# Side-chain substitutions in a minibinder against a Nocardioides IrrE N-terminal-like protein

The surface that the binder covers on its target, an IrrE N-terminal-like domain-containing protein from Nocardioides, is assembled from helices, a short strand and neighbouring loops. Aromatic side chains lie there among charged and polar ones, and the 94-residue minibinder meets them with its fourth and fifth helices. All structures and effects on binding described here are computed, from a model's assessment of the predicted interface, and none is measured.

Target sequence: MVSRWNPWRAVARRPDVTVVFDDPGEGNVGILDLRTRTITLCPTLLQDERRSTLTHELVHLERGSPCAPGDWEEREVARIAAGRIIPLPALVEAVKWSDHLEEQALELWVDEDTVRVRLRHLTDRERAELSQARAARDGLETSDGPTLAP

Starting binder sequence: MLKELLLKIIKKEFEDPEVRKKVMKILEEAIKLLEEGNYKKLKELLKKNPKYRDKVEKVIREALKQNISPKDKKILSRLIVGIDYEEAYELEDE

Here is the predicted structure of the unmutated complex.
Amino acid sequence: MVSRWNPWRAVARRPDVTVVFDDPGEGNVGILDLRTRTITLCPTLLQDERRSTLTHELVHLERGSPCAPGDWEEREVARIAAGRIIPLPALVEAVKWSDHLEEQALELWVDEDTVRVRLRHLTDRERAELSQARAARDGLETSDGPTLAP
Amino acid sequence: MLKELLLKIIKKEFEDPEVRKKVMKILEEAIKLLEEGNYKKLKELLKKNPKYRDKVEKVIREALKQNISPKDKKILSRLIVGIDYEEAYELEDE
């Protein structure tokens, strides 16, 4: 039994943090005000997007980095957030289910960009484990017939 | 007023009069239960109406896009949080 990390549970454990649904402005879907420790989520977000965006802002809070830093900080925050909300075992199961990003995102209950970021930042060990999972899946699909080669 | 805004949104989003009536009834009861602190009945209300959960959420999201009072924004925001994570009501500050 594996309890997956949940951004809403993380926020609930921080009584000093406030979440409000409002327009974050400037085309953003979420923003953090470090001074007030207030996370603003855009009302347009669906549940998987709310989970993904909240995680992103929580990583900003953890790092003490303001929203809308340079591109490199946003990339680092996105990398950390994706790794946090998508642990390797969950990613392995999603990849065994489908190679299509949309279906993986549905299975993982996050937005597609979060899955994309997670896959972009695999360690060598993680990449090997995903490769092995895909091979095992493909072996089962082709156990009665020829294996398709790359 | 929040009730009038919700009704306006419901009429815009749904054509079926039975859907309109049901969504409005669920929202009115949900807001009442939230304000009373009756989180047990609020959770039961949402469980009892699973086919309307997405419709109710959409109306709430559309209302939150509007320029509404801070009080109404807080109420609707708490409803969204509860939809995403029902245990949040048990952990709120007293």

In the starting complex, the binder's fourth helix rests against target Phe21, Pro43 and Thr44 and forms a salt bridge with target Arg50. The fifth helix runs from target Asp22 and Phe21, past Arg50, to Trp8, Arg9 and Ala12. Each variant is made from, and compared with, the best design so far, called the current lead.

## Variant 1: I80M

Owing to I80M, the complex is predicted to strengthen. Binder Ile80, in the fifth helix, lies against target Phe21 and Arg50, and methionine keeps the same partners. The gain therefore probably reflects fit: a longer, unbranched and flexible side chain may settle more closely between an aromatic ring and an arginine. This variant becomes the current lead.

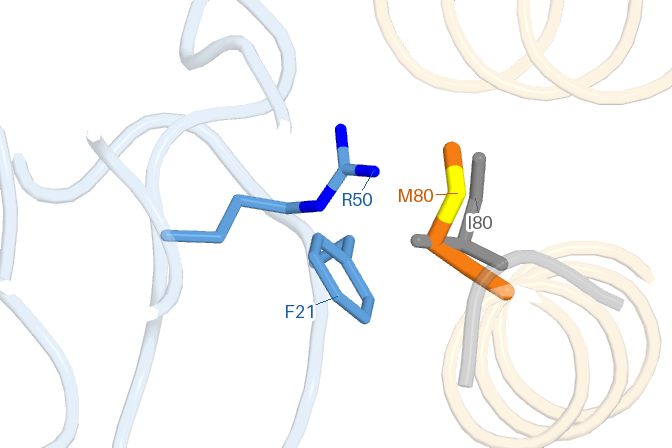
I80M, with the old side chain in gray, the new one in orange, and target Phe21 and Arg50 in blue. Only one of the repeated predictions is pictured each time, with dashes for its possible hydrogen bonds; the description keeps to bonds found in a majority of the models.

## Variant 2: E57R and R61K

Swapping in E57R and R61K is expected to leave a far weaker binder, for which no reliable bound arrangement emerges. In the lead's fourth helix, Glu57 forms a salt bridge with target Arg50, while Arg61 touches target Pro43 and Leu46 and already brings a positive charge near Arg50. Reversing the charge at 57 plausibly turns attraction into repulsion, although the effect of R61K cannot be separated. Neither substitution is kept.

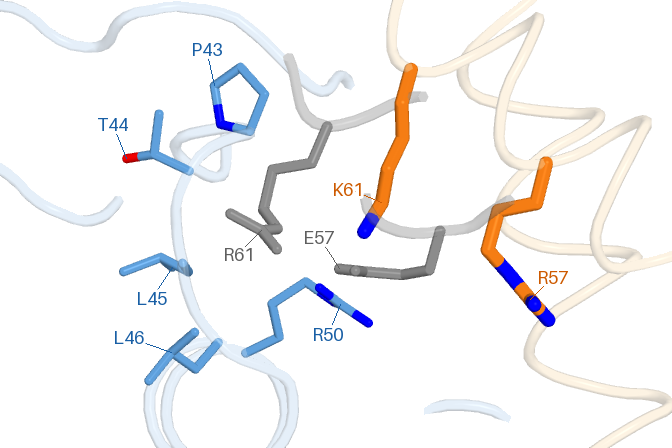
R61K and E57R near target Pro43, Leu46 and Arg50.

## Variant 3: M80L

Once M80L is introduced, the binder is predicted to become much weaker, and it can no longer be placed on the target with confidence. Leucine is hydrophobic like the methionine it replaces, but shorter and branched. Since branched isoleucine also does less well than methionine, the space between target Phe21 and Arg50 appears to select for shape, though this does not explain why leucine fares so much worse than isoleucine. Met80 stays.

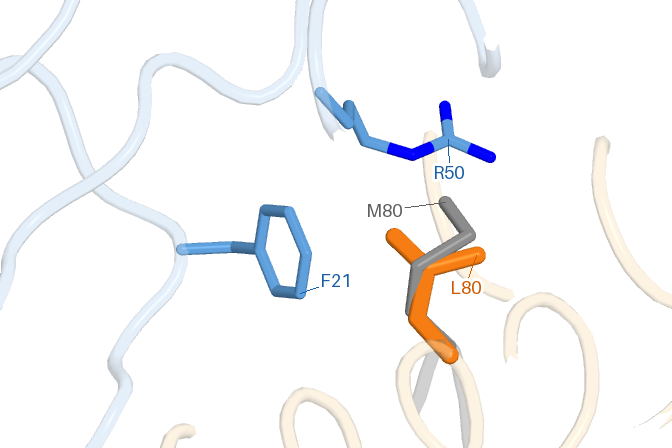
M80L beside target Phe21 and Arg50.

## Variant 4: Y85W

Following Y85W, the binder is expected to hold the target less tightly. Binder Tyr85, in the fifth helix, lies against target Asn6, Trp8 and Arg9. Tryptophan keeps Trp8 but exchanges the other partners for Ala12.

Nearby, binder Asp84 loses its hydrogen bond to target Trp8 and binder Leu91 leaves Ala12, while binder Val81 and Glu87 reach target Val19 and Trp109, respectively. The larger ring seems to reseat this part of the helix less favourably, and the lead retains tyrosine.

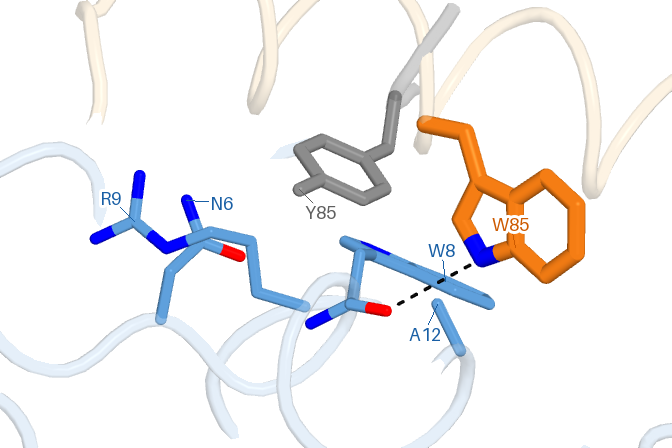
Y85W among target Asn6, Trp8, Arg9 and Ala12.

## Variant 5: K73R

Predicted engagement of the target intensifies with K73R. Binder Lys73, early in the fifth helix, touches target Val20 and forms a salt bridge with Asp22. Arginine preserves these interactions and adds a hydrogen bond to the backbone of target Phe21. Its broad guanidinium group can serve a carboxylate and a backbone carbonyl together, which probably accounts for the gain. K73R is carried forward.

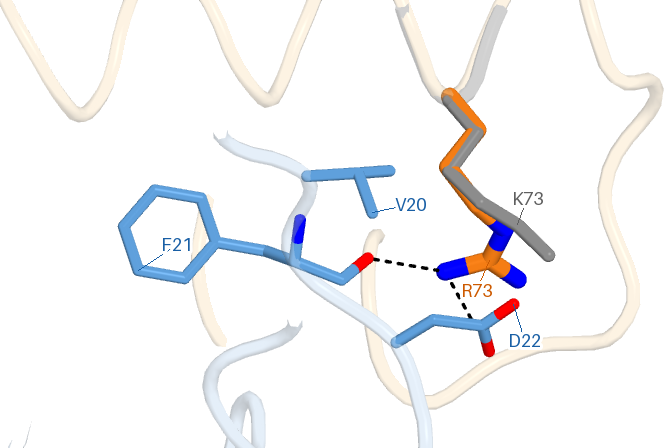
K73R with target Val20, Phe21 and Asp22.

## Variant 6: E87A and Y89I

Against the current lead, the pair E87A and Y89I likely wins on predicted binding. Neither Glu87 nor Tyr89, both in the binder's fifth helix, has a persistent target partner beforehand. Afterwards, Ala87 sits against target Trp109, while Ile89 only grazes target Asn6 and Arg9.

Binder Leu91 also meets Trp109, binder Val81 reaches target Val19, and binder Glu92 hydrogen-bonds to target Asn6, although the bond from binder Asp84 to target Trp8 is lost. Smaller side chains may let the end of the helix settle closer, but neither substitution can be credited alone. Both enter the lead.

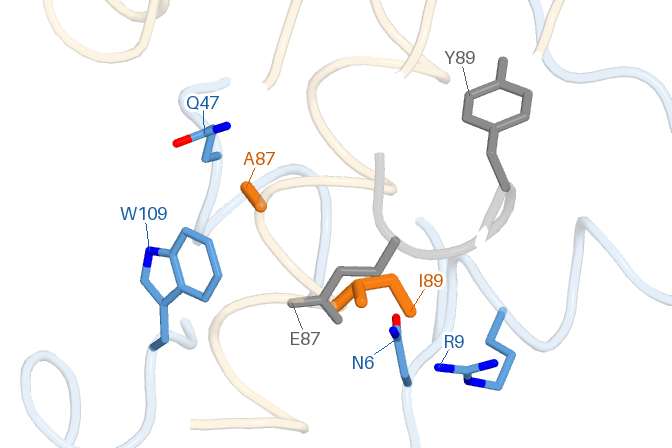
E87A and Y89I near target Asn6, Arg9 and Trp109, with the old binder laid onto the new pose.

## Variant 7: D84A and A88F

Owing to D84A and A88F, the modelled complex weakens greatly. Binder Asp84, midway along the fifth helix, touches target Trp8, hydrogen-bonds to Gln47 and pairs with the charge of Arg50. Alanine retains only a faint contact with Gln47. Binder Ala88 lightly brushes target Asn6, Trp8, Arg51 and Trp109, whereas phenylalanine finds no lasting partner.

The contacts of binder Lys65 with target Pro43, Met80 with Arg50, and Ala87 with Trp109 also disappear. Lost polar bonding at 84, excess bulk at 88, or both could be responsible. The pair is discarded.

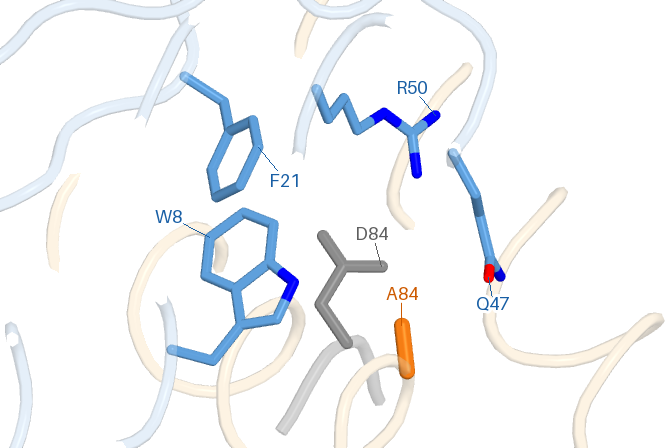
D84A near target Trp8, Phe21, Gln47 and Arg50.

## Variant 8: R73N and E92D

Swapping in R73N and E92D is predicted to leave a weaker binder. Binder Asn73 still hydrogen-bonds to the backbone of target Phe21, but lacks arginine's contact with Val20 and its salt bridge to Asp22. Near the binder's C-terminus, Asp92 preserves glutamate's hydrogen bond to target Asn6 and salt bridge to Arg9, and also touches Ser3. The contacts point to lost length and charge at 73 as the likelier cause, without isolating it. The lead is unchanged.

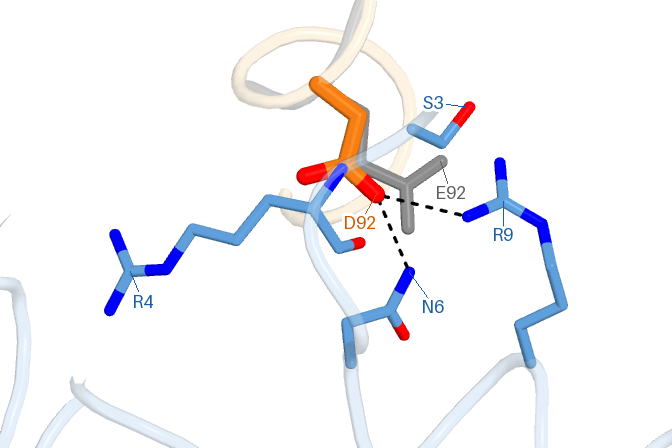
E92D beside target Ser3, Arg4, Asn6 and Arg9.

## Variant 9: R73N and M80E

Once R73N and M80E are introduced, predicted binding becomes far weaker, and no dependable model of the complex remains. Asparagine again removes the binder's charge opposite target Asp22. Glutamate at 80 could in principle pair with target Arg50, but it also puts a carboxylate where methionine lies against target Phe21. The loss exceeds that of the previous R73N variant, which suggests that position 80 tolerates this charge poorly, though M80E is not tested alone. Neither is retained.

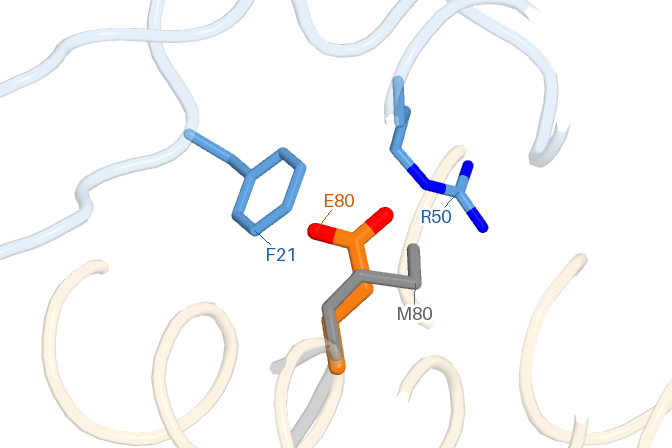
M80E near target Phe21 and Arg50, with the variant laid onto the earlier design's pose.

## Variant 10: K65Q

Following K65Q, the binder is expected to bind about as tightly as the current lead. Lysine and glutamine at this fourth-helix position both rest against target Pro43 and Thr44. The loop contact apparently does not depend on a positive charge. With no clear gain, Lys65 remains.

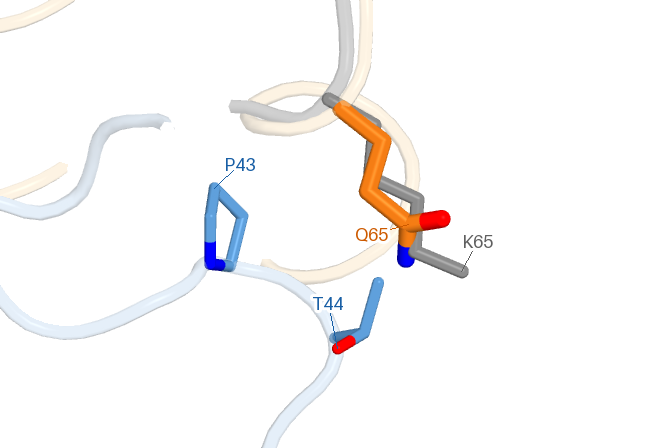
K65Q against target Pro43 and Thr44.

## Variant 11: S77T and E92S

Computed engagement of the target wanes sharply with S77T and E92S. Binder Ser77, in the fifth helix, touches target Val20 and hydrogen-bonds to the backbone of Phe21. Threonine keeps both interactions and also presses against Phe21, but the binder shifts on the target and its Arg73 leaves Val20.

Binder Ser92 gives up glutamate's bonds to target Asn6 and Arg9, and merely skims target Ser3, Arg4 and Asn6. Crowding by the added methyl at 77 and loss of the charge pair at 92 are both plausible causes. The lead keeps Ser77 and Glu92.

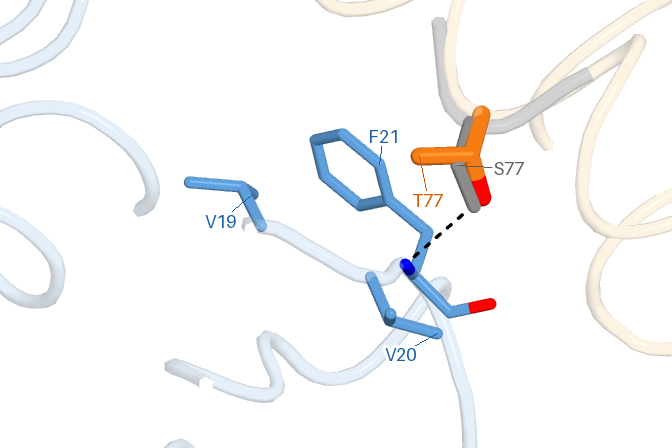
S77T beside target Val19, Val20 and Phe21.

## Variant 12: E57D and L91R

Against the current lead, E57D with L91R likely comes out ahead in predicted binding. The shorter acid at binder position 57 maintains the salt bridge to target Arg50. At 91, late in the fifth helix, arginine keeps leucine's contact with target Trp109 and adds a hydrogen bond to the backbone of target Glu107. Binder Ala88 also settles against Trp109.

Arginine suits such a site because its chain can lie along a ring while its tip donates hydrogen bonds. The substitutions are not tested separately, however, and both pass into the lead.

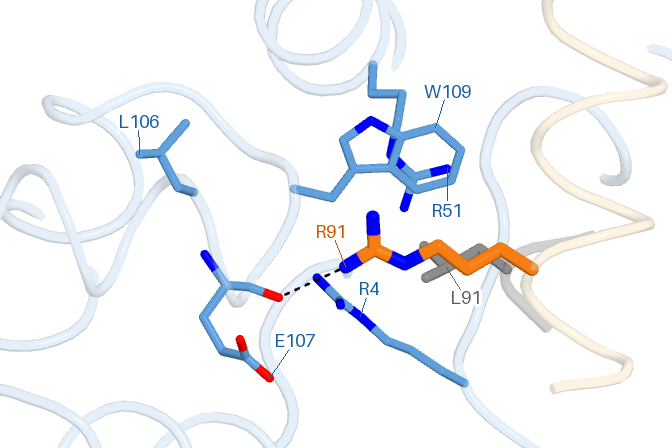
L91R near target Leu106, Glu107 and Trp109.

## Variant 13: N49G and L79I

With N49G and L79I, the complex is predicted to stay about as strong as before. Binder position 49 lies in a loop and 79 in the fifth helix, and neither maintains contact with the target before or after substitution. This probably explains the indifference, and the pair is not adopted.

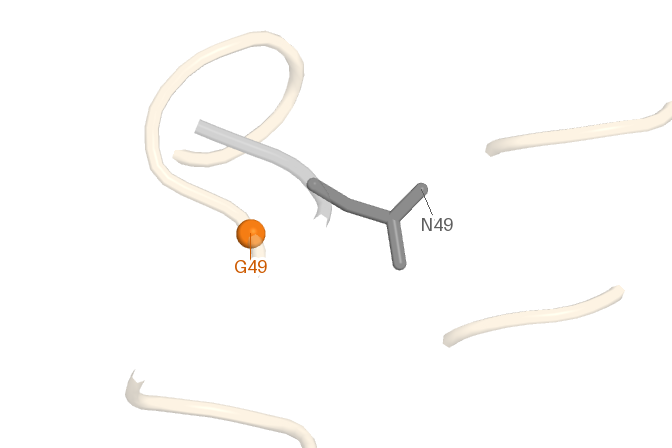
N49G, with no target residue close enough to be drawn.

## Variant 14: K65Q

Swapping K65Q into the updated lead is expected to leave an equally good binder. Here binder Lys65 touches only target Thr44. Glutamine reaches Pro43 as well, but binder Arg61 loses its own contact with that proline, and binder Glu92 moves closer against target Asn6. These small exchanges appear to balance, so lysine again stays.

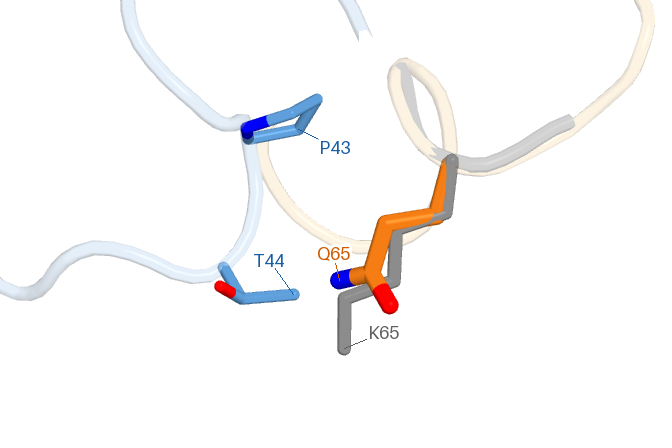
K65Q beside target Pro43 and Thr44.

## Variant 15: D84N and A88S

Once D84N and A88S are introduced, the binder is predicted to be neither appreciably tighter nor weaker. Binder Asn84 stays against target Trp8 and replaces the salt bridge to Arg50 with a hydrogen bond. It loses target Gln47, which binder Asp57 takes up. Binder Ser88 trades contact with target Trp109 for a hydrogen bond to Arg51. Binder Ala87 also leaves Trp109, while binder Arg61 gains target Leu46.

A neutral polar group thus seems sufficient at 84 in this setting. The lead is unchanged.

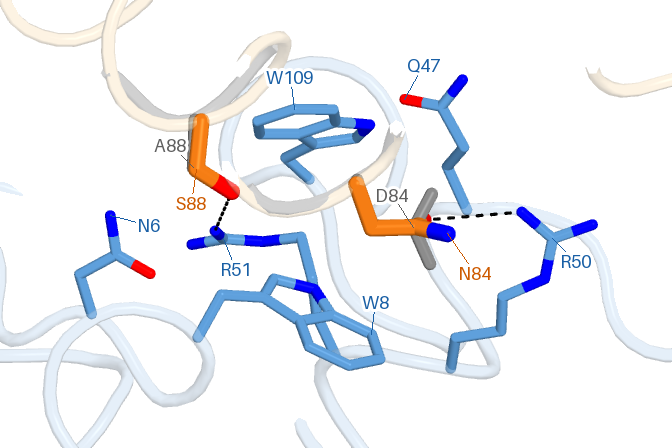
D84N and A88S among target Trp8, Gln47, Arg50, Arg51 and Trp109.

## Variant 16: A88S

Following A88S alone, predicted binding matches that of the current lead. Binder Ser88 again exchanges target Trp109 for a hydrogen bond to Arg51, and binder Ile89 and Glu92 gain contact with target Arg9. Either small side chain appears to fit, which implies that D84N is also close to neutral in the preceding pair. Ala88 is retained.

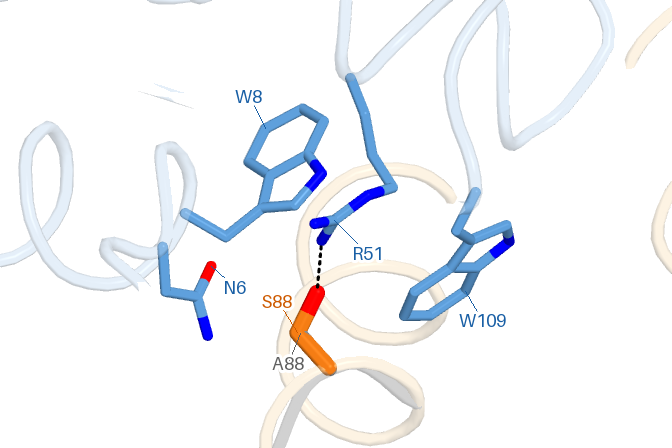
A88S near target Asn6, Trp8, Arg51 and Trp109.

## The resulting design

The best design overall is variant 12, which carries E57D, K73R, I80M, E87A, Y89I and L91R. Its interface is modelled with confidence, and its predicted binding is far better than that of the starting design.

Final binder sequence: MLKELLLKIIKKEFEDPEVRKKVMKILEEAIKLLEEGNYKKLKELLKKNPKYRDKVDKVIREALKQNISPKDRKILSRLMVGIDYEAAIEREDE

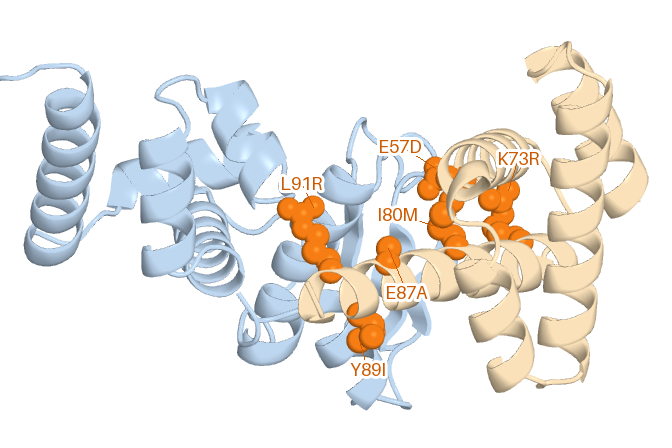
The whole final complex, with the target in pale blue, the binder in pale orange, and side chains that differ from the start as orange spheres.

## What the target asks of a binder

The predictions favour an interface centred on target Phe21 and Arg50, with flexible methionine between them at binder position 80. Around Arg50 they favour an acid at binder position 57 and a hydrogen-bonding side chain, aspartate or asparagine, at 84. Along the target strand from Val20 to Asp22, the preferred binder residues are arginine at 73 and serine at 77. Binder Leu64 and Val81 supply hydrophobic contact throughout, although neither is varied.

Towards the binder's C-terminus, the predictions favour tyrosine at 85 against target Trp8 and Arg9, small residues at 87 and 88 near Trp109, arginine at 91 reaching the Glu107 backbone, and an acid at 92 facing Asn6 and Arg9. Several of these preferences rest on paired substitutions. Binder position 65 accepts lysine or glutamine, and the changes tried at 49 and 79 matter little.

The clearest substitutions to avoid are leucine at 80 and tryptophan at 85. With less certainty about the individual causes, the predictions also disfavour a positive charge at 57, an acid at 80, added bulk at 77 or 88, loss of the charge at 73 or 92, and loss of the polar group at 84.